# Tuning an antibody against an Alteromonas YqcC family protein

The target, a YqcC family protein from Alteromonas: MVNQVYQDMASAIETLVLLMDNEGLWPSTNSTDAEPSETALRSQVPFALDTMGFESWLAYVFIPKMKHILSAQMPIPSMSITPAAEQYFTQAPPAILDQLKTIDGLSSKANLNE

The starting antibody Fv: VH: EVQLVESGGGLVQPGGSLRLSCAASGFTVSKHGMHWVRQAPGKGLEWVGWIRLSAGSIDYADSVKGRFTISADTSKNTAYLQMNSLRAEDTAVYYCARTYGGLNYWGQGTLVTVSS VL: DIQMTQSPSSLSASVGDRVTITCRASQDISSILAWYQQKPGKAPKLLIYSASSLQSGVPSRFSGSGSGTDFTLTISSLQPEDFATYYCQQNKKLPLTFGQGTKVEIK

Structure prediction before any mutation:
Amino acid sequence: MVNQVYQDMASAIETLVLLMDNEGLWPSTNSTDAEPSETALRSQVPFALDTMGFESWLAYVFIPKMKHILSAQMPIPSMSITPAAEQYFTQAPPAILDQLKTIDGLSSKANLNE
Amino acid sequence: EVQLVESGGGLVQPGGSLRLSCAASGFTVSKHGMHWVRQAPGKGLEWVGWIRLSAGSIDYADSVKGRFTISADTSKNTAYLQMNSLRAEDTAVYYCARTYGGLNYWGQGTLVTVSS
Amino acid sequence: DIQMTQSPSSLSASVGDRVTITCRASQDISSILAWYQQKPGKAPKLLIYSASSLQSGVPSRFSGSGSGTDFTLTISSLQPEDFATYYCQQNKKLPLTFGQGTKVEIK
């Protein structure tokens, strides 16, 4: 797999961070919402839906995990986040959904042997 | 109430260094994206860079990359712009700003003049 | 980088006129566009975000429209306090980029 997919994924993750700021989706904005506890972060439920909202999962679980994977040059996991976002992300802005589709596509590309 | 106050501007010679501060109140700097935007006299707006510390994100415009460094000090709730190897074309009013939808909270700006 | 082009560069108008400023992006930015007003010696002020969302405290005579690459800011009835320079800005992708500005002057 060429280094371009890692660069594209890194750029896509940074764009997701920017878009979440633009849309006010980080839970820390003048809200009483705290960062998730260690227990909430260790949820065994997909997307941590039993302990946090989907946008919190993006901010505190997904984004940090992907940044670690990319900085450590670990294999990019195969993922499909968009269907879950469409189901669980209440009032998700279209730009966020489009960016998640881009990220899903990059993860699929990273895992192809063609 | 969200407020941003820049300081640290002044006159500096080409090749010199200067550090700007952006003191924030009404929110925690480490948990929000912080942007620097500059405006040369009589010119338009140019994005300089940003930091979102809690997400580990920092990036710069190509025109300043390698010369400028953005950081934040959570104990002082302050973002910084360290400017090194300054050039005449870096002369501008420098603003810090925070995003919600767009750049909706701006400081008053601080003037940096690079001249021999 | 995504280039933002505003039109016109300047205009003169009378109080009460309908004013339209356009902004074109060099590539698709969906609806992730903001409009700012700047008066001399002051920081820019956000008017519109997400192409058409009015920022809190901004008068309803300001409106925005468009998506993709073509965007418009409209002032439905120009007031004396609206003389300023207006900038569009995409914030879909880093680096964030601004249009060159449109100066609105009283006739």
């Amino acid at each position: 797999m060429v280094n371009q997919v890692y660069q594209d994924m890194a750029s896509a993750i940074e764009t997701l961070v920017l878009l979440m700021d633009n849309e006010g989706l980080w839970p820390s904005t003048n809200s009483t919402d705290a960062e998730p506890s260690e227990t909430a972060l260790r949820s065994q439920v997909p997307f941590a839906l039993d302990t946090m909202g989907f946008e919190s999962w993006l901010a505190y679980v997904f984004i940090p995990k992907m940044k670690h994977i990319l900085s450590a040059q670990m294999p990019i996991p195969s993922m499909s986040i968009t269907p879950a976002a469409e189901q669980y992300f209440t009032q998700a802005p279209p730009a966020i959904l489009d960016q998640l589709k881009t990220i899903d596509g990059l993860s699929s590309k990273a895992n192809l042997n063609e | 109430e969200v407020q941003l106050v820049e300081s640290g501007g002044g006159l500096v010679q080409p090749g010199g260094s200067l550090r700007l501060s952006c003191a924030a109140s009404g929110f925690t700097v480490s948990k929000h994206g912080m942007h620097w935007v500059r405006q040369a006299p009589g010119k338009g707006l140019e994005w300089v860079g940003w930091i979102r510390l809690s997400a580990g994100s920092i990036d710069y415009a190509d025109s300043v990359k390698g010369r400028f460094t953005i950081s934040a000090d959570t104990s002082k709730n302050t973002a910084y712009l360290q400017m090194n190897s300054l050039r005449a074309e870096d002369t501008a009013v420098y603003y810090c700003a925070r995003t919600y939808g767009g750049l909706n909270y701006w400081g008053q700006g601080t003037l940096v003049t690079v001249s021999s | 980088d995504i280039q933002m082009t505003q039109s016109p560069s300047s205009l003169s108008a009378s109080v009460g006129d309908r004013v339209t400023i356009t902004c074109r992006a060099s590539q698709d930015i969906s609806s992730i566009l903001a409009w700012y007003q700047q008066k001399p010696g002051k920081a820019p002020k956000l008017l519109i975000y997400s192409a058409s969302s009015l920022q809190s405290g901004v008068p309803s005579r300001f409106s925005g429209s468009g998506s993709g690459t073509d965007f418009t800011l409209t002032i439905s009835s120009l007031q004396p306090e609206d003389f300023a320079t207006y900038y569009c800005q995409q914030n879909k992708k880093l680096p964030l980029t601004f249009g060159q500005g449109t100066k609105v002057e009283i006739k």

The site was largely helical. Target I13 to E23 presented hydrophobic V17, L18 and L19 among polar E14, D21 and N22, followed by a loop carrying G24, W26 and T29. Target K67 lay on the heavy-chain side, and target P94, A95 and D98 on the light-chain side. Residues are numbered sequentially along each chain.

All structures and binding outcomes here were predicted by a model, and none was measured in an assay. Each round applied substitutions to the incumbent, the best design up to that point.

## The heavy-chain loops along the central helix

Round 1 tested heavy-chain S57Y in CDR-H2, where the serine hydrogen-bonded to target E14 and K67. The substitution appeared to improve predicted binding, and the variant became the incumbent. The tyrosine lay against target I13, E14, V17 and K67, while heavy-chain W50 gained packing and a hydrogen bond with target E14. The broader contact probably outweighed both the lost serine bonds and a new like-charge approach between heavy-chain D59 and target E14.

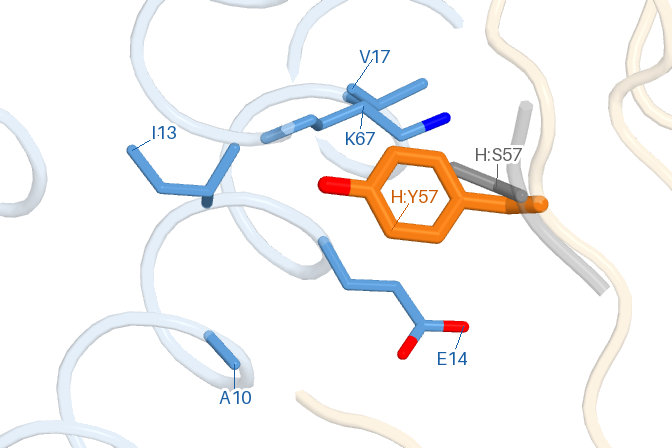
Heavy-chain S57Y, with the old side chain in gray, the new one in orange, and target I13, E14, V17 and K67 in blue. Here and below, any dashes link polar atoms that lie close in one sampled model; the text goes by what most predictions agree on, which may be fewer bonds.

Round 2 paired heavy-chain R52K with heavy-chain G101R. The CDR-H2 arginine had touched target V17 and W26 and formed a salt bridge with D21, while the CDR-H3 glycine bonded backbone to backbone with target N22. The predicted verdict was favorable, and both substitutions were carried forward. Lysine preserved the packing and salt bridge, and the backbones of heavy-chain R101 and G102 added hydrogen bonding to target N22. Heavy-chain S54 and T99 also gained bonds to target W26 and D21, respectively. A better polar fit may explain the gain, though neither substitution was tested alone.

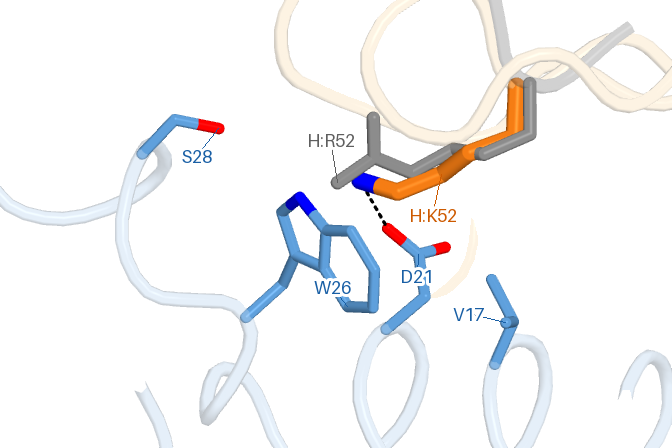
Heavy-chain R52K beside target V17, D21, W26 and S28.

Round 3 combined heavy-chain H32N and Y100Q. The CDR-H1 histidine had rested on target T29, and the CDR-H3 tyrosine on target E23 and G24. Against the incumbent, the pair likely lost on predicted binding. Both amides only grazed the target, and backbone bonds from heavy-chain G33 to target D21 and from heavy-chain R101 to target N22 were lost. Flat rings may cover this target loop better than flexible amides.

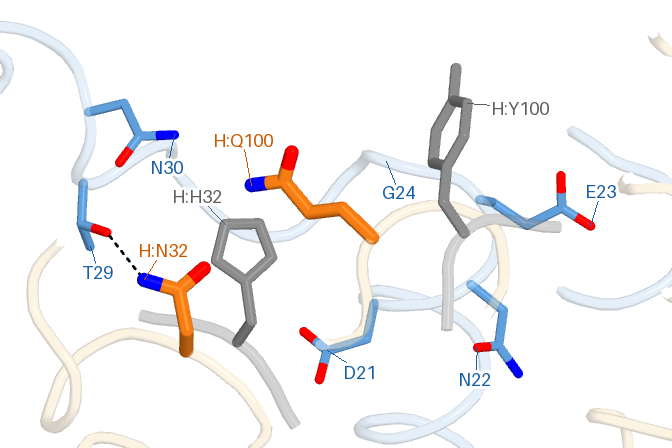
Heavy-chain Y100Q and H32N near target D21, E23, G24, T29 and N30.

Round 4 introduced heavy-chain G56Q and T99N. The glycine backbone had bonded to target K67, while the threonine bonded to target D21 and touched N22. The pair was predicted to leave binding intact, and the incumbent stayed. Both replacements reproduced those contacts, plausibly because a backbone bond needs no particular side chain and asparagine, like threonine, is small and polar.

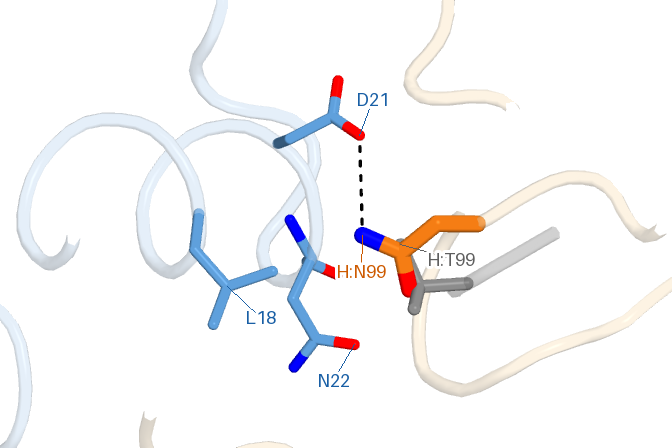
Heavy-chain T99N with target L18, D21 and N22.

Round 5 tried heavy-chain R101Q with light-chain K92H. The arginine had held target N22 through backbone bonds, and the CDR-L3 lysine had skimmed target T15, L19, D98 and Q99. This was a neutral change for computed binding and was not kept. The glutamine backbone bonded to target D21 instead, the residue also touching E23 and G24, while histidine met target L19. These gains may have balanced the lost bonding to target N22.

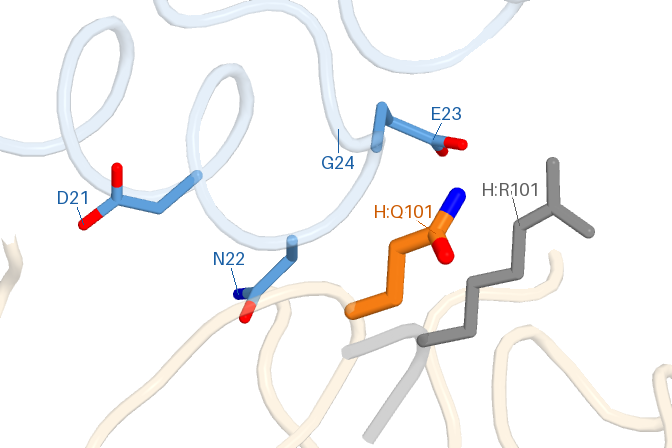
Heavy-chain R101Q alongside target D21, N22, E23 and G24.

## CDR-H2 and CDR-L3 on either side of the helix

Round 6 joined heavy-chain Y57A to light-chain N91S. The tyrosine had covered target E14, V17 and K67, and the asparagine had hydrogen-bonded to target N22. Predicted affinity afterward was essentially unchanged, so the incumbent remained. Alanine hardly reached the target, but serine kept the bond to target N22 and packed against it, and light-chain S50 gained a bond to target E23. Either the light-chain gains compensated, or alanine was an adequate substitute for the ring.

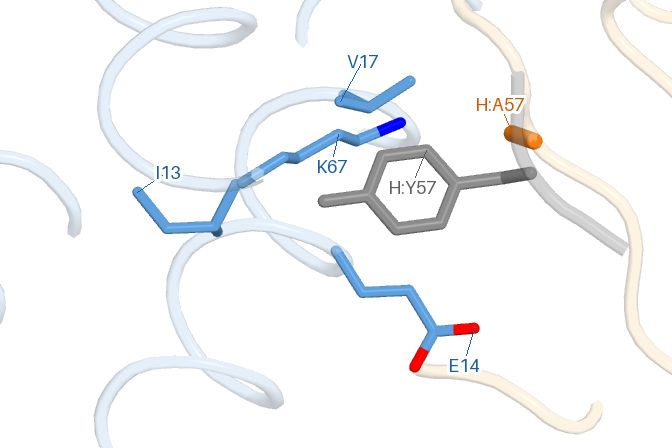
Heavy-chain Y57A facing target I13, E14, V17 and K67.

Round 7 made light-chain N91H and L94D in CDR-L3, where asparagine bonded to target N22 and leucine lay against target E14 and L18. The pair appeared to impair predicted binding severely. The variant could not be placed reliably on the target, so its contacts were unknown. Aspartate would plausibly be unwelcome between an acid and a hydrophobic side chain, and histidine may have crowded target N22.

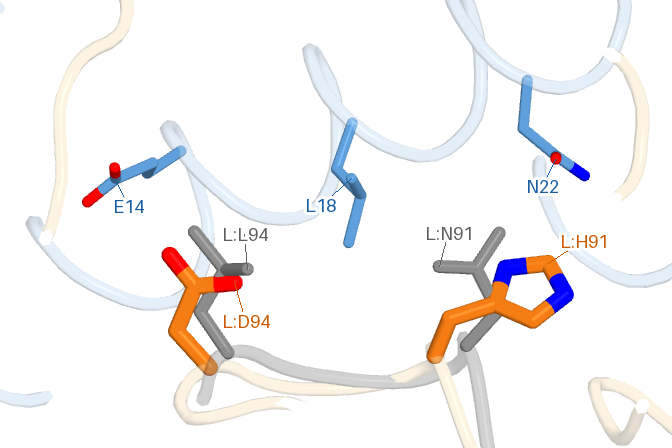
Light-chain N91H and L94D laid onto the earlier design's pose, with target E14, L18 and N22.

## The rim of the site

Round 8 tested heavy-chain G56Y with light-chain S50N. The glycine had bonded to target K67 through its backbone, and the CDR-L2 serine had only brushed target E23. The computed verdict was neutral, and neither was adopted. Tyrosine retained the backbone bond, while asparagine found no lasting partner. A large ring apparently offered little at a position that bound through its main chain.

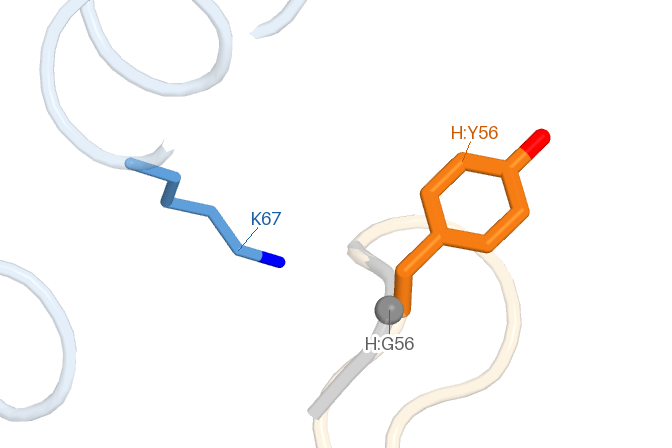
Heavy-chain G56Y next to target K67.

Round 9 made light-chain S30G in CDR-L1, removing a side chain in marginal contact with target D98. It likely tied with the incumbent on predicted binding and was set aside. Glycine made no consistent contact, suggesting that the serine had contributed little.

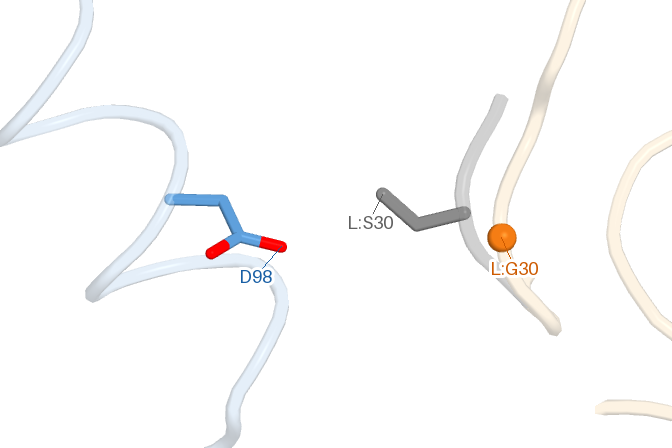
Light-chain S30G near target D98.

Round 10 introduced heavy-chain S54T, at a CDR-H2 serine that hydrogen-bonded to target W26. Binding was predicted to hold steady, and the incumbent stood. Threonine kept the bond, presumably because it also carries a hydroxyl, although heavy-chain K52 lost its packing against target V17.

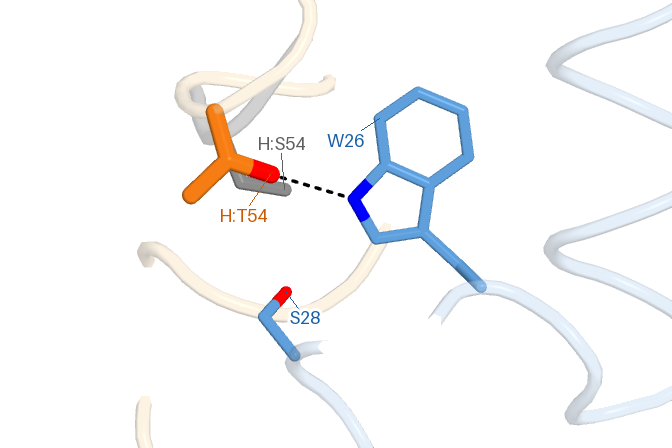
Heavy-chain S54T with target W26 and S28.

## Around target E14, L18 and K67

Round 11 combined heavy-chain H32Y and Y57K. The histidine had contacted target T29, and the tyrosine target E14, V17 and K67. The pair was a major setback for predicted binding, and no dependable bound arrangement emerged. The new lysine may have been repelled by target K67, or the larger CDR-H1 ring may not have fitted; the round could not separate these possibilities.

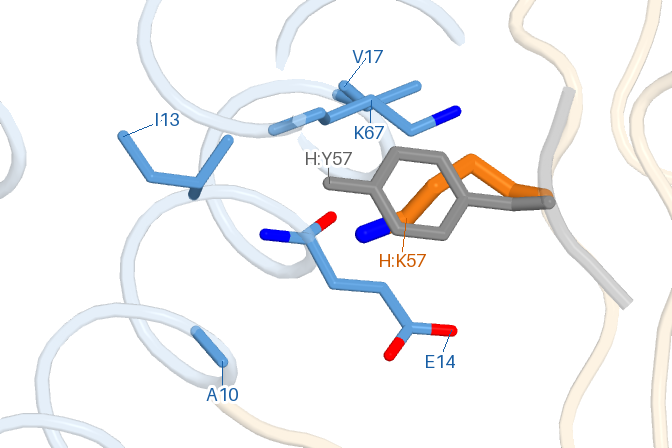
Heavy-chain Y57K superimposed on the earlier design's pose, with target I13, E14, V17 and K67.

Round 12 tried light-chain L94V, shortening the leucine that rested on target E14 and L18. Predicted affinity was reduced. Valine made only glancing contact with those residues, and heavy-chain S54 and T99 lost their hydrogen bonds to the target. Since valine is also hydrophobic, leucine's reach was probably what mattered.

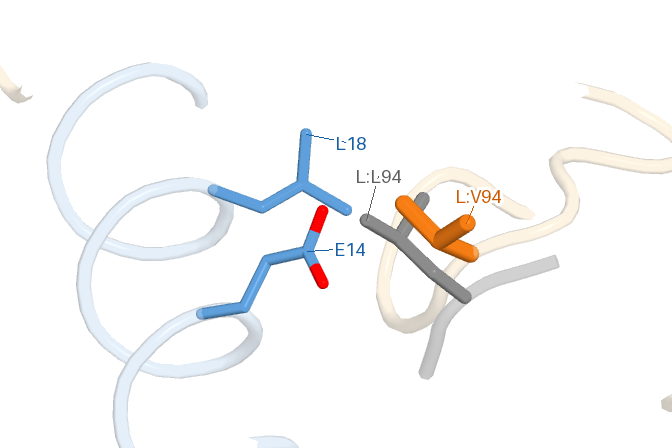
Light-chain L94V opposite target E14 and L18.

Round 13 tested heavy-chain G56D, at the glycine whose backbone bonded to target K67. It appeared to have no effect on modelled binding and was not retained. The backbone bond persisted, and no salt bridge formed. An opposite charge nearby did not guarantee a useful pairing.

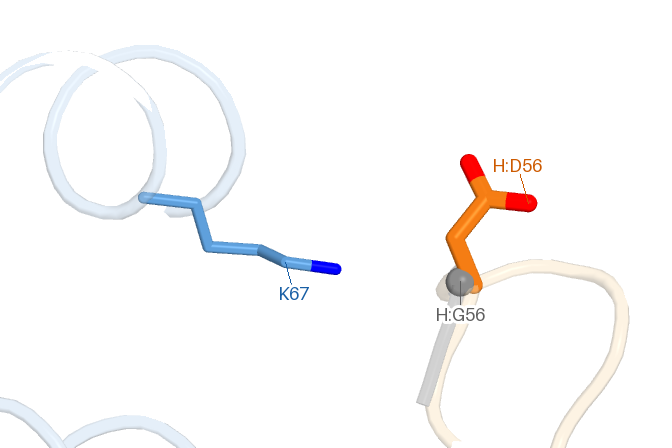
Heavy-chain G56D beside target K67.

Round 14 made heavy-chain Y57G, removing the side chain that spanned target E14, V17 and K67. The predicted verdict was strongly unfavorable. Glycine scarcely met target K67, heavy-chain W50 lost its hold on target E14, and heavy-chain G56 lost its bond to target K67. Because alanine had been tolerated in round 6, albeit with a second substitution, added loop flexibility may have mattered alongside the missing ring.

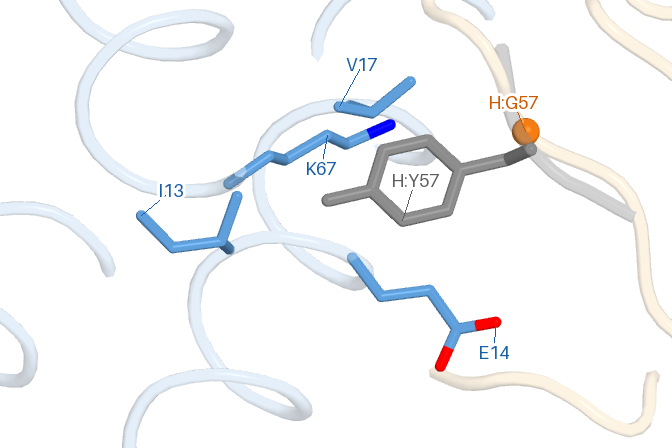
Heavy-chain Y57G with target I13, E14, V17 and K67.

## The light-chain flank and the neighboring center

Round 15 tried light-chain I32T in CDR-L1, where isoleucine sat against target L19 and A95. Against the incumbent, it likely tied on computed binding and was not taken up. Threonine touched the target only lightly, but light-chain S30 gained contact with target A95 and heavy-chain Y57 with target I13, perhaps offsetting the loss.

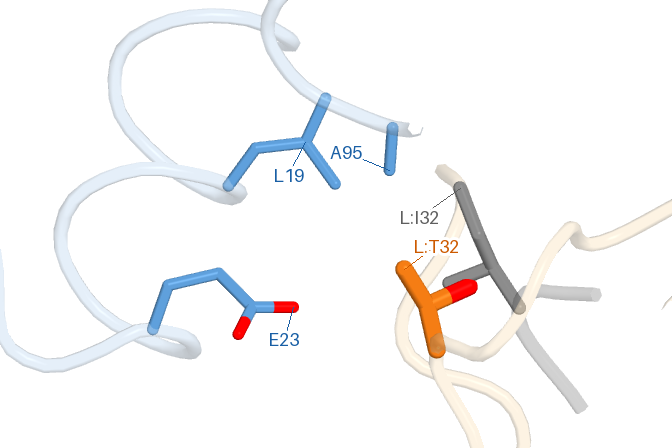
Light-chain I32T among target L19, E23 and A95.

Round 16 paired light-chain S30Y and K92G. Both original residues had been peripheral, the serine near target D98 and the lysine near target T15, L19, D98 and Q99. Introducing them was predicted to raise binding, and the variant became the incumbent. Tyrosine packed against target P94, A95 and D98 and hydrogen-bonded to the aspartate, while glycine stayed in faint contact. The ring's reach onto this little-used patch seemed the likeliest explanation, but removing the lysine could also have contributed.

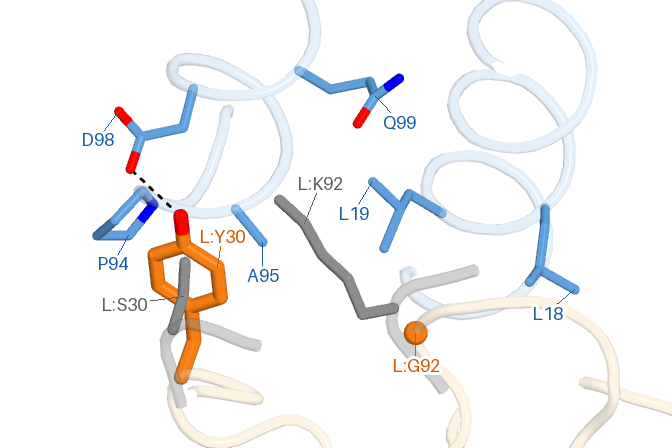
Light-chain S30Y and K92G with target L18, L19, P94, A95 and D98.

Round 17 applied heavy-chain S54G and T99F to that incumbent. The serine by then only skimmed target W26 and S28, while the threonine lay against target D21 and N22. The pair was a setback for modelled binding. Glycine had no stable contact, and although phenylalanine kept threonine's partners, heavy-chain G33 and R101 lost their backbone bonds to target D21 and N22. The bulky ring may have pushed this polar region apart.

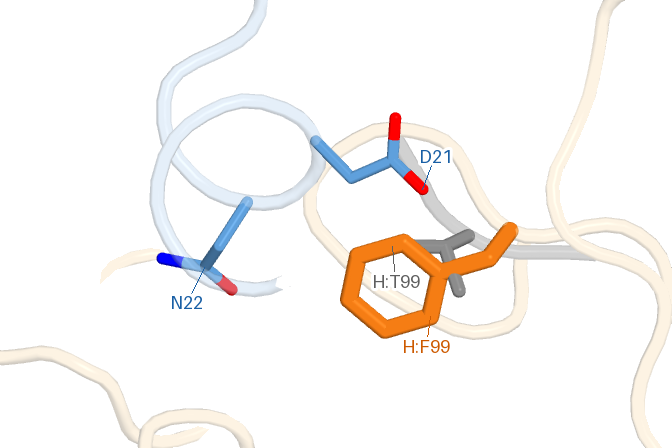
Heavy-chain T99F against target D21 and N22.

Round 18 combined light-chain I32L and L94S. The isoleucine had touched target A95, and the leucine target E14 and L18. Expected affinity after these substitutions was reduced, and the incumbent stayed. The new leucine shifted to target L19 and E23, while serine fell almost out of reach of target E14 and L18. Round 12 made the shortened light-chain position 94 the likelier cause.

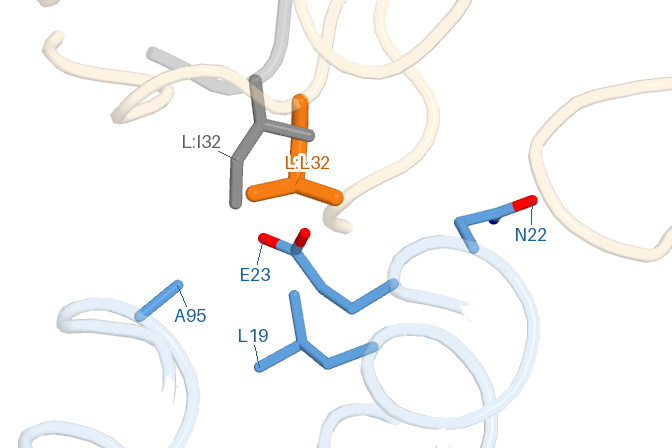
Light-chain I32L near target L19, N22, E23 and A95.

## The interface as a whole

The best design came from round 16 and carried heavy-chain R52K, S57Y and G101R with light-chain S30Y and K92G. Its predicted binding was far better than that of the starting antibody, and its interface was modelled with confidence.

Its sequence: VH: EVQLVESGGGLVQPGGSLRLSCAASGFTVSKHGMHWVRQAPGKGLEWVGWIKLSAGYIDYADSVKGRFTISADTSKNTAYLQMNSLRAEDTAVYYCARTYRGLNYWGQGTLVTVSS VL: DIQMTQSPSSLSASVGDRVTITCRASQDIYSILAWYQQKPGKAPKLLIYSASSLQSGVPSRFSGSGSGTDFTLTISSLQPEDFATYYCQQNGKLPLTFGQGTKVEIK

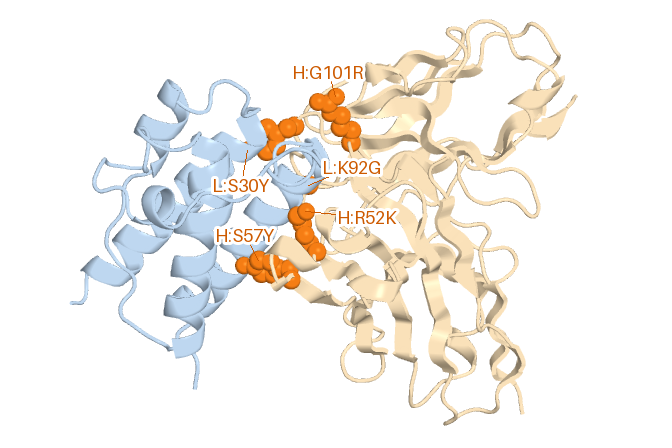
The whole final complex, with the target in pale blue, the binder in pale orange, and side chains that differ from the start as orange spheres.

Over target E14, V17 and L18, the predictions favored broad packing from heavy-chain W50 and Y57 and light-chain L94 and L96. Around target D21 and N22, they favored a close polar fit: a positive side chain at heavy-chain position 52, a small polar one at heavy-chain position 99, and backbone bonds from heavy-chain G33, R101 and G102. At the edges, they favored rings, with heavy-chain H32 and Y100 by the target loop and light-chain Y30, introduced together with G92, over target P94, A95 and D98. Heavy-chain position 56 accepted varied side chains without benefit.

The predictions argued most directly against glycine at heavy-chain position 57 and a shorter side chain at light-chain position 94. With less certainty, because the substitutions came in pairs, they also discouraged placing an acid at light-chain position 94 near target E14, a lysine at heavy-chain position 57 near target K67, or a bulky ring at heavy-chain position 99.